# Fitting a minibinder to a DinB-like protein

The starting design is a helical minibinder of 75 residues, and it has no reliably predicted position on its target, a DinB-like domain-containing protein from Planctomycetota. Every structure and effect described here is computed, and no binding measurements are involved.

Starting design: SDDDEDFSAFELLMMAVGIAEETDNPKALPIILKVFDYLEPIIEKDEGVPENSRRTFRGQRAIYRILDEEEKAKQ

Target, possibly one domain of the full protein: MIGQMIADSGQLCIGYAKRLMTGVTQEQFARFAVVGDTVIESNHPAFILGHLSLYPCQVLEQVGANTSAVKPSEKYDALFSKHAKCLDDPNGTLYPPMEEVVEKFFSSHGAAIEALLNADDAVFSTPNPTEHLREKFSTVGSLHGFYLSGHMMLHIGQFSAWRRAMGLGPA

Co-folded model of the target and the binder:
């Protein structure tokens, strides 16, 4: 069952994200790491989790599940889309609070996992509706097989490096 | 990104880094850094790389250089 395969990969990535949050404070969450006097302009967890939260809606839509609980706000689209620039937020005025971003990440991905497990397997063989990605990901199953595995893991790698630079150690 | 294929090597590296985090093996640091150093001229010369991705690459490489130096200093 393709839905189970994608869900298992997504659940591993969700588990990594949960471990990486250990010890992260509100004051750190939307900040670039600083090592000595050097500011490291790599994505911070607020941007990473916010960005990943944009993807579950498409999963639900394309497997025929209701999207209302996971649809991103216009604010989240503006702050976290692939076209947005990750900014340092020293005054806590640019990004939503840590508790909100974290809750949206886990709740939206939990909904996607449930939708994948309940989906008719035939849905994953339908053509990818995003035409410019169809050569690389020809089907709905192929598309989400990447976006709930490799895509999540690449951002988790960025989070892991940030965590180490912040002195929080391994998860 | 506008063209995912332009960044497949960097994306693969970041996926491998995420997996290596689970092992917490300090011997992975010089290996990861070697891959970053190999990719640096490729990423910097590629005019198709979005600026945000280029900034992220530079930041990640800087982090791993610092971590490797700290690990070597313990010896």
């Amino acid at each position: 069952m393709i839905g189970q395969m994608i869900a298992d990969s997504g659940q591993l990535c969700i588990g990594y994200a949960k471990r990486l949050m250990t010890g992260v404070t509100q004051e750190q969450f939307a900040r670039f790491a600083v090592v000595g006097d050097t500011v490291i302009e790599s994505n911070h967890p607020a941007f990473i989790l916010g960005h990943l939260s944009l993807y579950p809606c498409q999963v639900l839509e394309q497997v025929g599940a209701n999207t209302s609980a996971v649809k991103p706000s216009e604010k989240y689209d503006a702050l976290f889309s692939k076209h947005a620039k990750c900014l340092d937020d020293p005054n806590g005025t640019l990004y939503p609070p840590m508790e909100e971003v974290v809750e949206k990440f886990f709740s939206s991905h939990g909904a996607a996992i449930e939708a994948l497990l309940n989906a008719d397997d035939a849905v994953f063989s339908t053509p990818n509706p995003t035409e410019h990605l169809r050569e690389k990901f020809s089907t709905v199953g192929s598309l989400h097989g990447f976006y709930l595995s490799g895509h999540m893991m690449l951002h988790i790698g960025q989070f892991s490096a940030w965590r180490r630079a912040m002195g929080l150690g391994p998860a | 990104s506008d063209d995912d294929e332009d960044f497949s090597a960097f994306e693969l590296l970041m996926m491998a880094v995420g997996i290596a985090e689970e092992t917490d093996n300090p011997k992975a640091l010089p290996i990861i850094l070697k891959v970053f150093d190999y990719l640096e001229p490729i990423i910097e010369k590629d005019e198709g790389v979005p600026e945000n991705s280029r900034r992220t690459f530079r930041g990640q490489r800087a982090i791993y250089r610092i971590l490797d130096e700290e690990e070597k200093a313990k010896q």

Each candidate makes substitutions in the incumbent, the best design so far, and is compared with it. Substitutions always belong to the binder, and target residues are identified as such.

## Helices 1 and 3 and the N-terminal loop

Q: A62 lies in helix 3 of the starting design, with no dependable contacts. True or false: A62->L would boost predicted affinity for the target.

A: True, predicted affinity goes up. The binder takes a defined position, with L62 against target I40. Leucine reaches farther than alanine and probably supplies a hydrophobic anchor. This candidate becomes the incumbent.

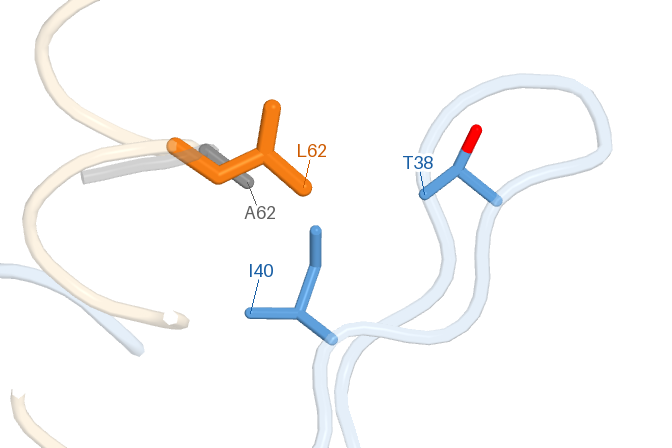
A62->L near target T38 and I40, with the old side chain gray, the new one orange and target residues blue. Each close-up shows one of several predicted models, with close polar atoms joined by dashes; the text goes by what most predictions agree on, which may be fewer bonds.

Q: Loop residue D4 has no stable contact, E21 in helix 1 forms a salt bridge with target R164, and I63 in helix 3 rests on target I40, A161 and A165. What consequence do D4->N, E21->D and I63->M have for predicted binding?

A: Predicted binding becomes weaker, and the placement turns uncertain. Aspartate may be too short for the salt bridge, or flexible methionine may fit less snugly than isoleucine. The incumbent stays.

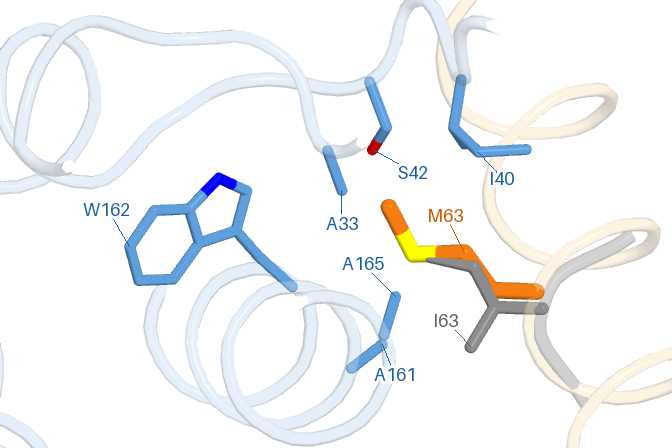
I63->M near target I40, A161 and A165.

Q: E22 in helix 1 only grazes target R19. Judge the E22->Y variant: does predicted binding drop?

A: No, it holds about steady. Y22 lies against target Y16 and R19, hydrogen bonding to R19 and making a backbone hydrogen bond with Y16. Binder T23 adds a backbone hydrogen bond with target R164. Why these contacts bring no clear gain is unexplained, and the substitution is not kept.

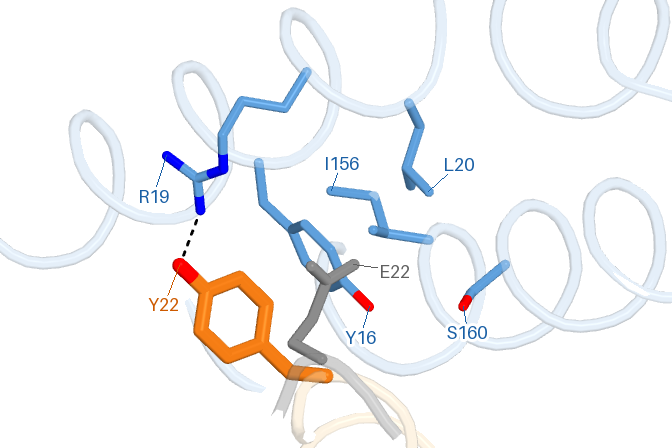
E22->Y near target Y16 and R19.

Q: Loop residue F7 touches target F137 and F146, while the binder's D2 (loop) and L12 (helix 1) have no lasting partners. True or false: D2->P, F7->L and L12->Y would raise predicted affinity.

A: False; predicted affinity stays roughly level. P2 and Y12 find no partners, and L7 keeps only target F146. Binder M14 gains target Q158 and M15 gains target F146 and L154, while binder N52 and R55 lose hydrogen bonds. Gains and losses may cancel, and the incumbent stays.

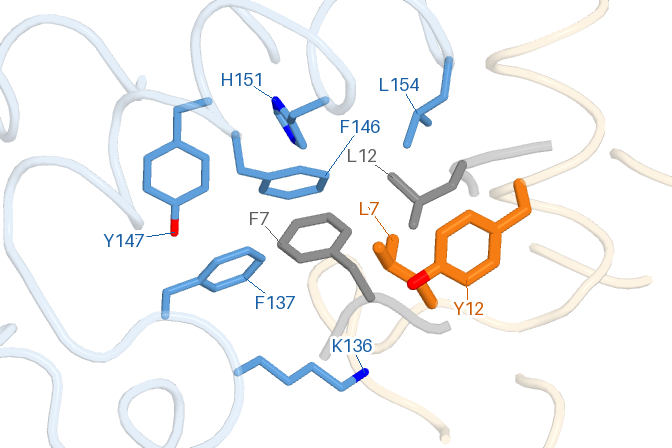
F7->L and L12->Y, with target F137, F146 and L154.

## The face of helix 3

Q: Y64 leans on target A161. What does Y64->L do to predicted binding?

A: Predicted binding becomes much weaker, and no reliable pose remains. Alanine's small side chain leaves room for a broad ring, which leucine probably cannot replace, though one contact hardly explains so large a loss. Y64 stays.

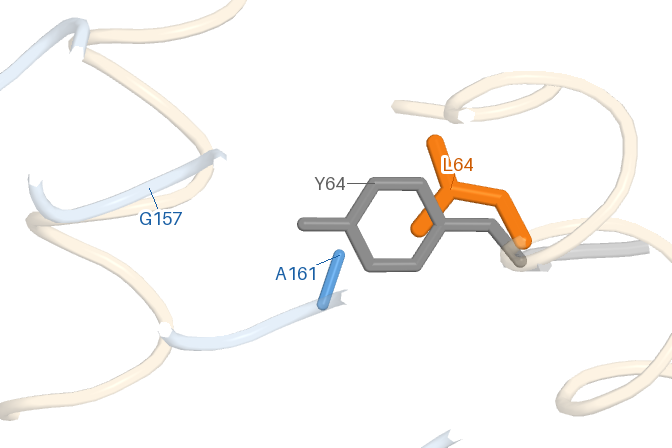
Y64->L near target G157 and A161.

Q: R55 hydrogen bonds to the backbone of target E41 and C86 and lies against target E41 and K85. I66 touches target V35, and M15 in helix 1 has no consistent contact. Judge the M15->Y, R55->E and I66->R variant: does predicted binding drop?

A: Yes, it drops, and the pose becomes doubtful. Glutamate cannot donate arginine's hydrogen bonds, and R66 brings charge to a hydrophobic contact. Either could matter, as could Y15. None is kept.

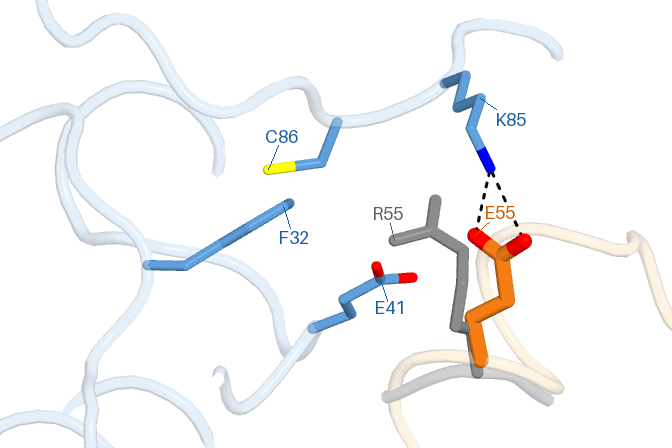
R55->E near target E41, K85 and C86.

Q: D2 is unengaged, R55 holds the target backbone at E41 and C86, and I63 sits on target I40, A161 and A165. True or false: D2->Y, R55->K and I63->H would improve predicted affinity.

A: False; predicted affinity falls sharply, leaving no trustworthy placement. Lysine keeps the charge but lacks arginine's forked hydrogen bonding group, and histidine brings polarity to a nonpolar patch. Their shares cannot be separated, and the incumbent stays.

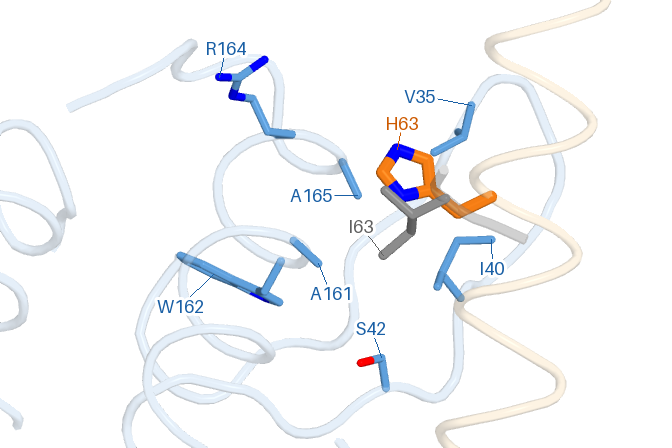
I63->H near target I40, A161 and A165.

Q: What consequence does I63->F alone have for predicted binding, given isoleucine's contacts with target I40, A161 and A165?

A: Predicted binding weakens, and the binder has no settled position. Phenylalanine is hydrophobic too, so the patch probably selects for shape, favoring a compact, branched side chain. I63 stays.

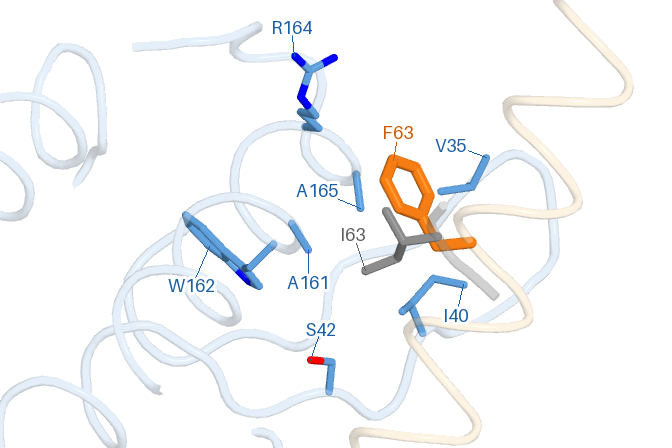
I63->F among target I40, A161, W162 and A165.

Q: Q60 rests against target Q158. Judge the Q60->L variant: is there a drop in predicted binding?

A: Yes, a steep one, and the pose is no longer dependable. Glutamine's polar amide may suit this polar neighbor better than leucine does, although no hydrogen bond is evident to support that reading. Q60 stays.

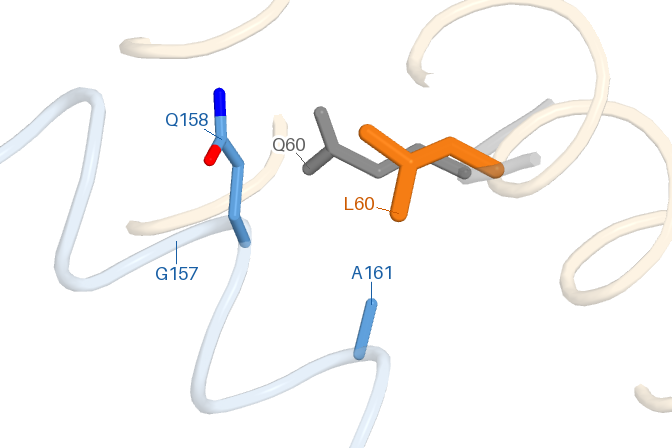
Q60->L near target G157, Q158 and A161.

Q: R55 bonds to the target backbone at E41 and C86, Q60 meets target Q158, and L62 covers target I40. True or false: R55->E, Q60->E and L62->R would boost predicted affinity.

A: False; predicted affinity goes down greatly, with no credible pose. E55 puts an acid near target E41, E60 charges a neutral contact, and R62 removes the apparent hydrophobic anchor. Any could contribute, and all are discarded.

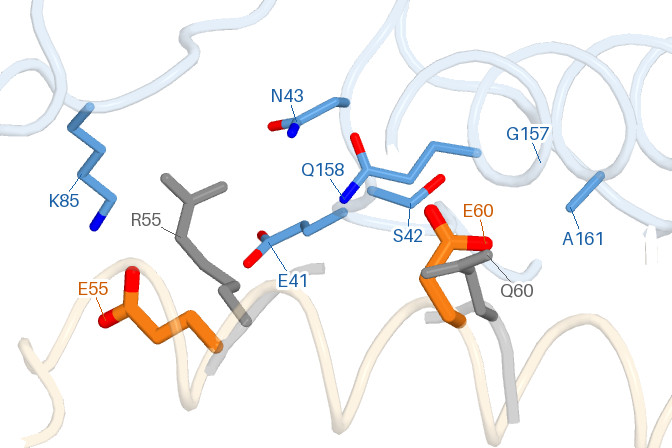
R55->E and Q60->E, with target E41, K85 and Q158.

Q: T56 nestles against target S42, N43 and Q158, hydrogen bonding to both the side chain and backbone of N43. Q60 touches target Q158, and E22 brushes target R19. How do E22->Q, T56->V and Q60->L affect predicted binding?

A: Predicted binding becomes weaker, and the placement is unreliable. Valine resembles threonine in shape but has no hydroxyl for hydrogen bonding. Since Q60->L is unfavorable alone, however, no separate cost can be assigned to V56. The incumbent stays.

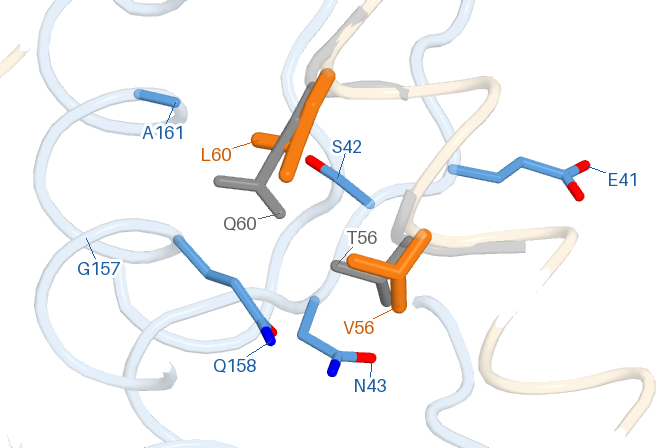
T56->V and Q60->L, with target S42, N43 and Q158.

## The loops and their neighboring helices

Q: D4, in the N-terminal loop, has no regular partner on the target. Judge the D4->S variant: does predicted binding drop?

A: No, it holds about steady. S4 is equally unengaged, so the charge here seems to matter little. The incumbent keeps D4.

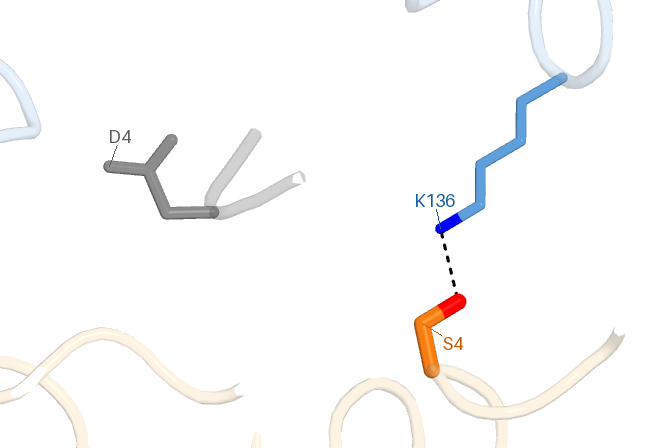
D4->S near target K136, with the old binder laid onto the new pose.

Q: D4 is free of stable contacts, I63 meets target I40, A161 and A165, and Y64 also touches target A161. True or false: D4->S, I63->E and Y64->G would raise predicted affinity.

A: False; predicted affinity plunges, and the binder cannot be placed reliably. D4->S is neutral alone, which points to the helix 3 pair. Glutamate would bury charge against nonpolar residues, while glycine removes the ring and tends to loosen a helix. Nothing is carried forward.

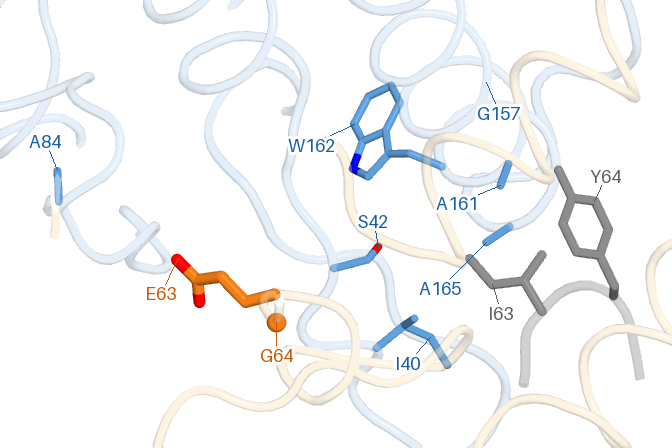
I63->E and Y64->G near target I40, A161 and A165, with the variant laid onto the earlier design's pose.

Q: F7 lies on target F137 and F146, and Q60 on target Q158. Loop residue D24 forms a salt bridge with target R164 and touches target P170. What consequence do F7->Y, D24->S and Q60->L have for predicted binding?

A: Predicted binding becomes weaker, though a pose survives. Y7 adds target Y147, L60 adds target S42, and binder E21 gains target S160. S24 keeps P170 but loses the salt bridge. Binder N52 loses its hydrogen bonds to target N43 and C86, and binder R55 leaves target K85. The lost polar contacts may outweigh the added packing. The incumbent stays.

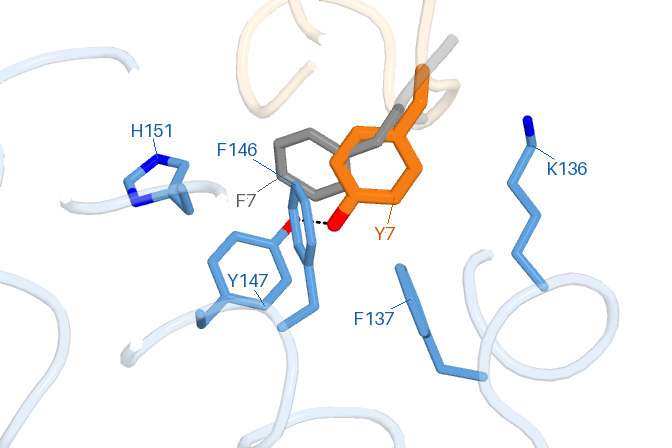
F7->Y near target F137, F146 and Y147.

Q: F7 contacts target F137 and F146, M14 in helix 1 rests on target L154, and G59 in helix 3 skims target I40 and S42. Judge the F7->W, M14->L and G59->D variant: does predicted binding fall?

A: Yes, it falls a long way, and the pose becomes uncertain. Aspartate may crowd a spot where glycine lets the helix approach closely, but the bulkier W7 or branched L14 could also fit poorly. None is kept.

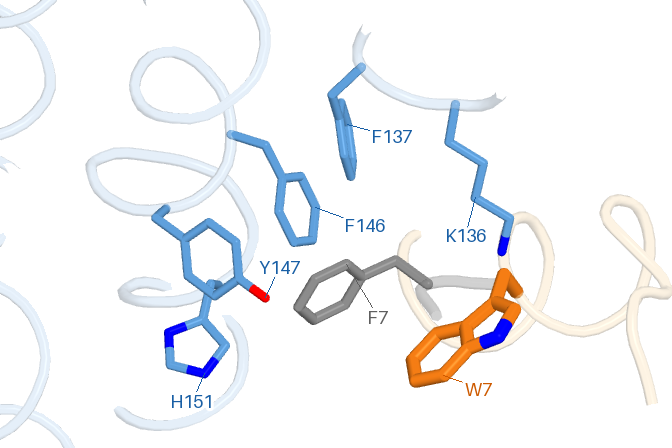
F7->W near target F137, F146 and Y147, with the variant laid onto the earlier design's pose.

## Helix 1 and the loop that follows

Q: In helix 1, F10 and I19 have no persistent contacts, and E22 just reaches target R19. True or false: F10->Y, I19->Y and E22->Y would boost predicted affinity.

A: True, predicted affinity goes up greatly. Y19 lies on target M153, and Y22 meets target L12 and Y16, making a backbone hydrogen bond with Y16. Y10 stays unengaged. Binder M15 gains target F146, while binder E21 gains target S160 and a backbone hydrogen bond with target Y16.

The rings at 19 and 22 may together seat helix 1 more firmly. E22->Y alone is neutral and the other two are not tested separately, so the credit goes to the combination. This candidate becomes the incumbent.

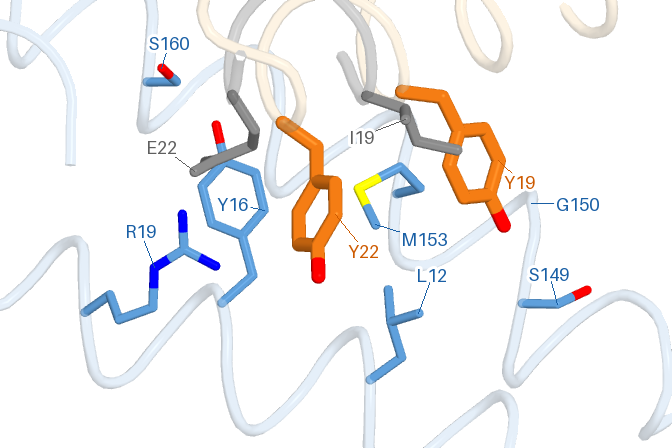
E22->Y and I19->Y, with target L12, Y16 and M153.

Q: In this incumbent, loop residue D24 touches only target P170. What does D24->G do to predicted binding?

A: Very little; predicted binding is essentially unchanged. G24 makes only glancing contact with P170, while binder Y22 gains target M153 and a backbone hydrogen bond with target R19. The aspartate seems dispensable in this setting, but without a clear gain the incumbent stays.

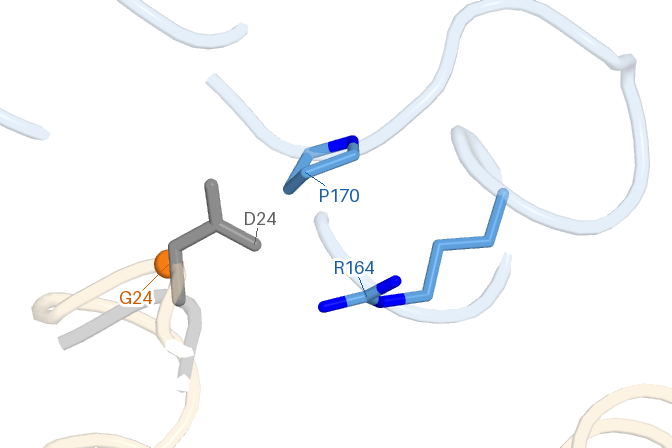
D24->G near target R164 and P170.

## The whole interface

The best design carries F10->Y, I19->Y, E22->Y and A62->L. It has a confidently modelled interface and is predicted to bind far better than the start.

Final design: SDDDEDFSAYELLMMAVGYAEYTDNPKALPIILKVFDYLEPIIEKDEGVPENSRRTFRGQRLIYRILDEEEKAKQ

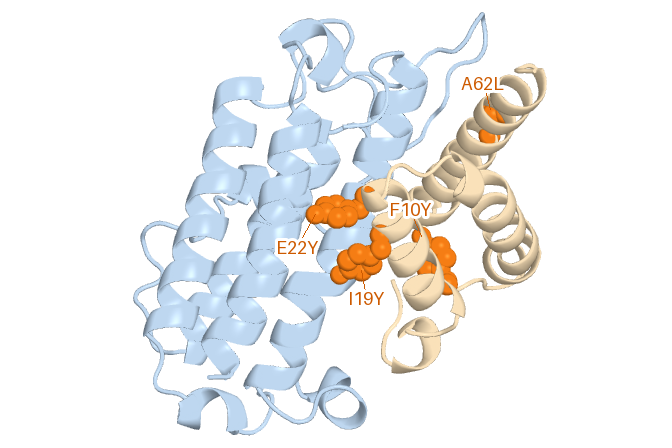
The final complex, with the target pale blue, the binder pale orange and side chains that differ from the start as orange spheres.

On binder helix 3, the predictions favor leucine at 62 against target I40, isoleucine at 63 against target I40, A161 and A165, tyrosine at 64 over target A161, and glutamine at 60 beside target Q158. Binder I66 and L67 extend this face to target V35 and R164. Binder N52, R55 and T56 supply hydrogen bonds to target E41, N43 and C86, although their individual worth is untested.

Along helix 1, the predictions favor the tyrosine combination, with binder Y19 on target M153 and Y22 on target L12 and Y16. Binder E21 pairs with target R164 and S160, while binder F7, M14 and M15 cover the largely hydrophobic surface formed by target F137, F146, G150 and L154.

The clearest predicted losses to avoid come from leucine at binder position 60 or 64 and phenylalanine at 63. New charges on the contact face of helix 3 and replacements for R55 also look unfavorable, though only in combinations. Binder positions 4 and 24 tolerate the small residues tried there. Overall, the predictions favor well-shaped hydrophobic and aromatic side chains on both helices, with the polar contacts beside them preserved.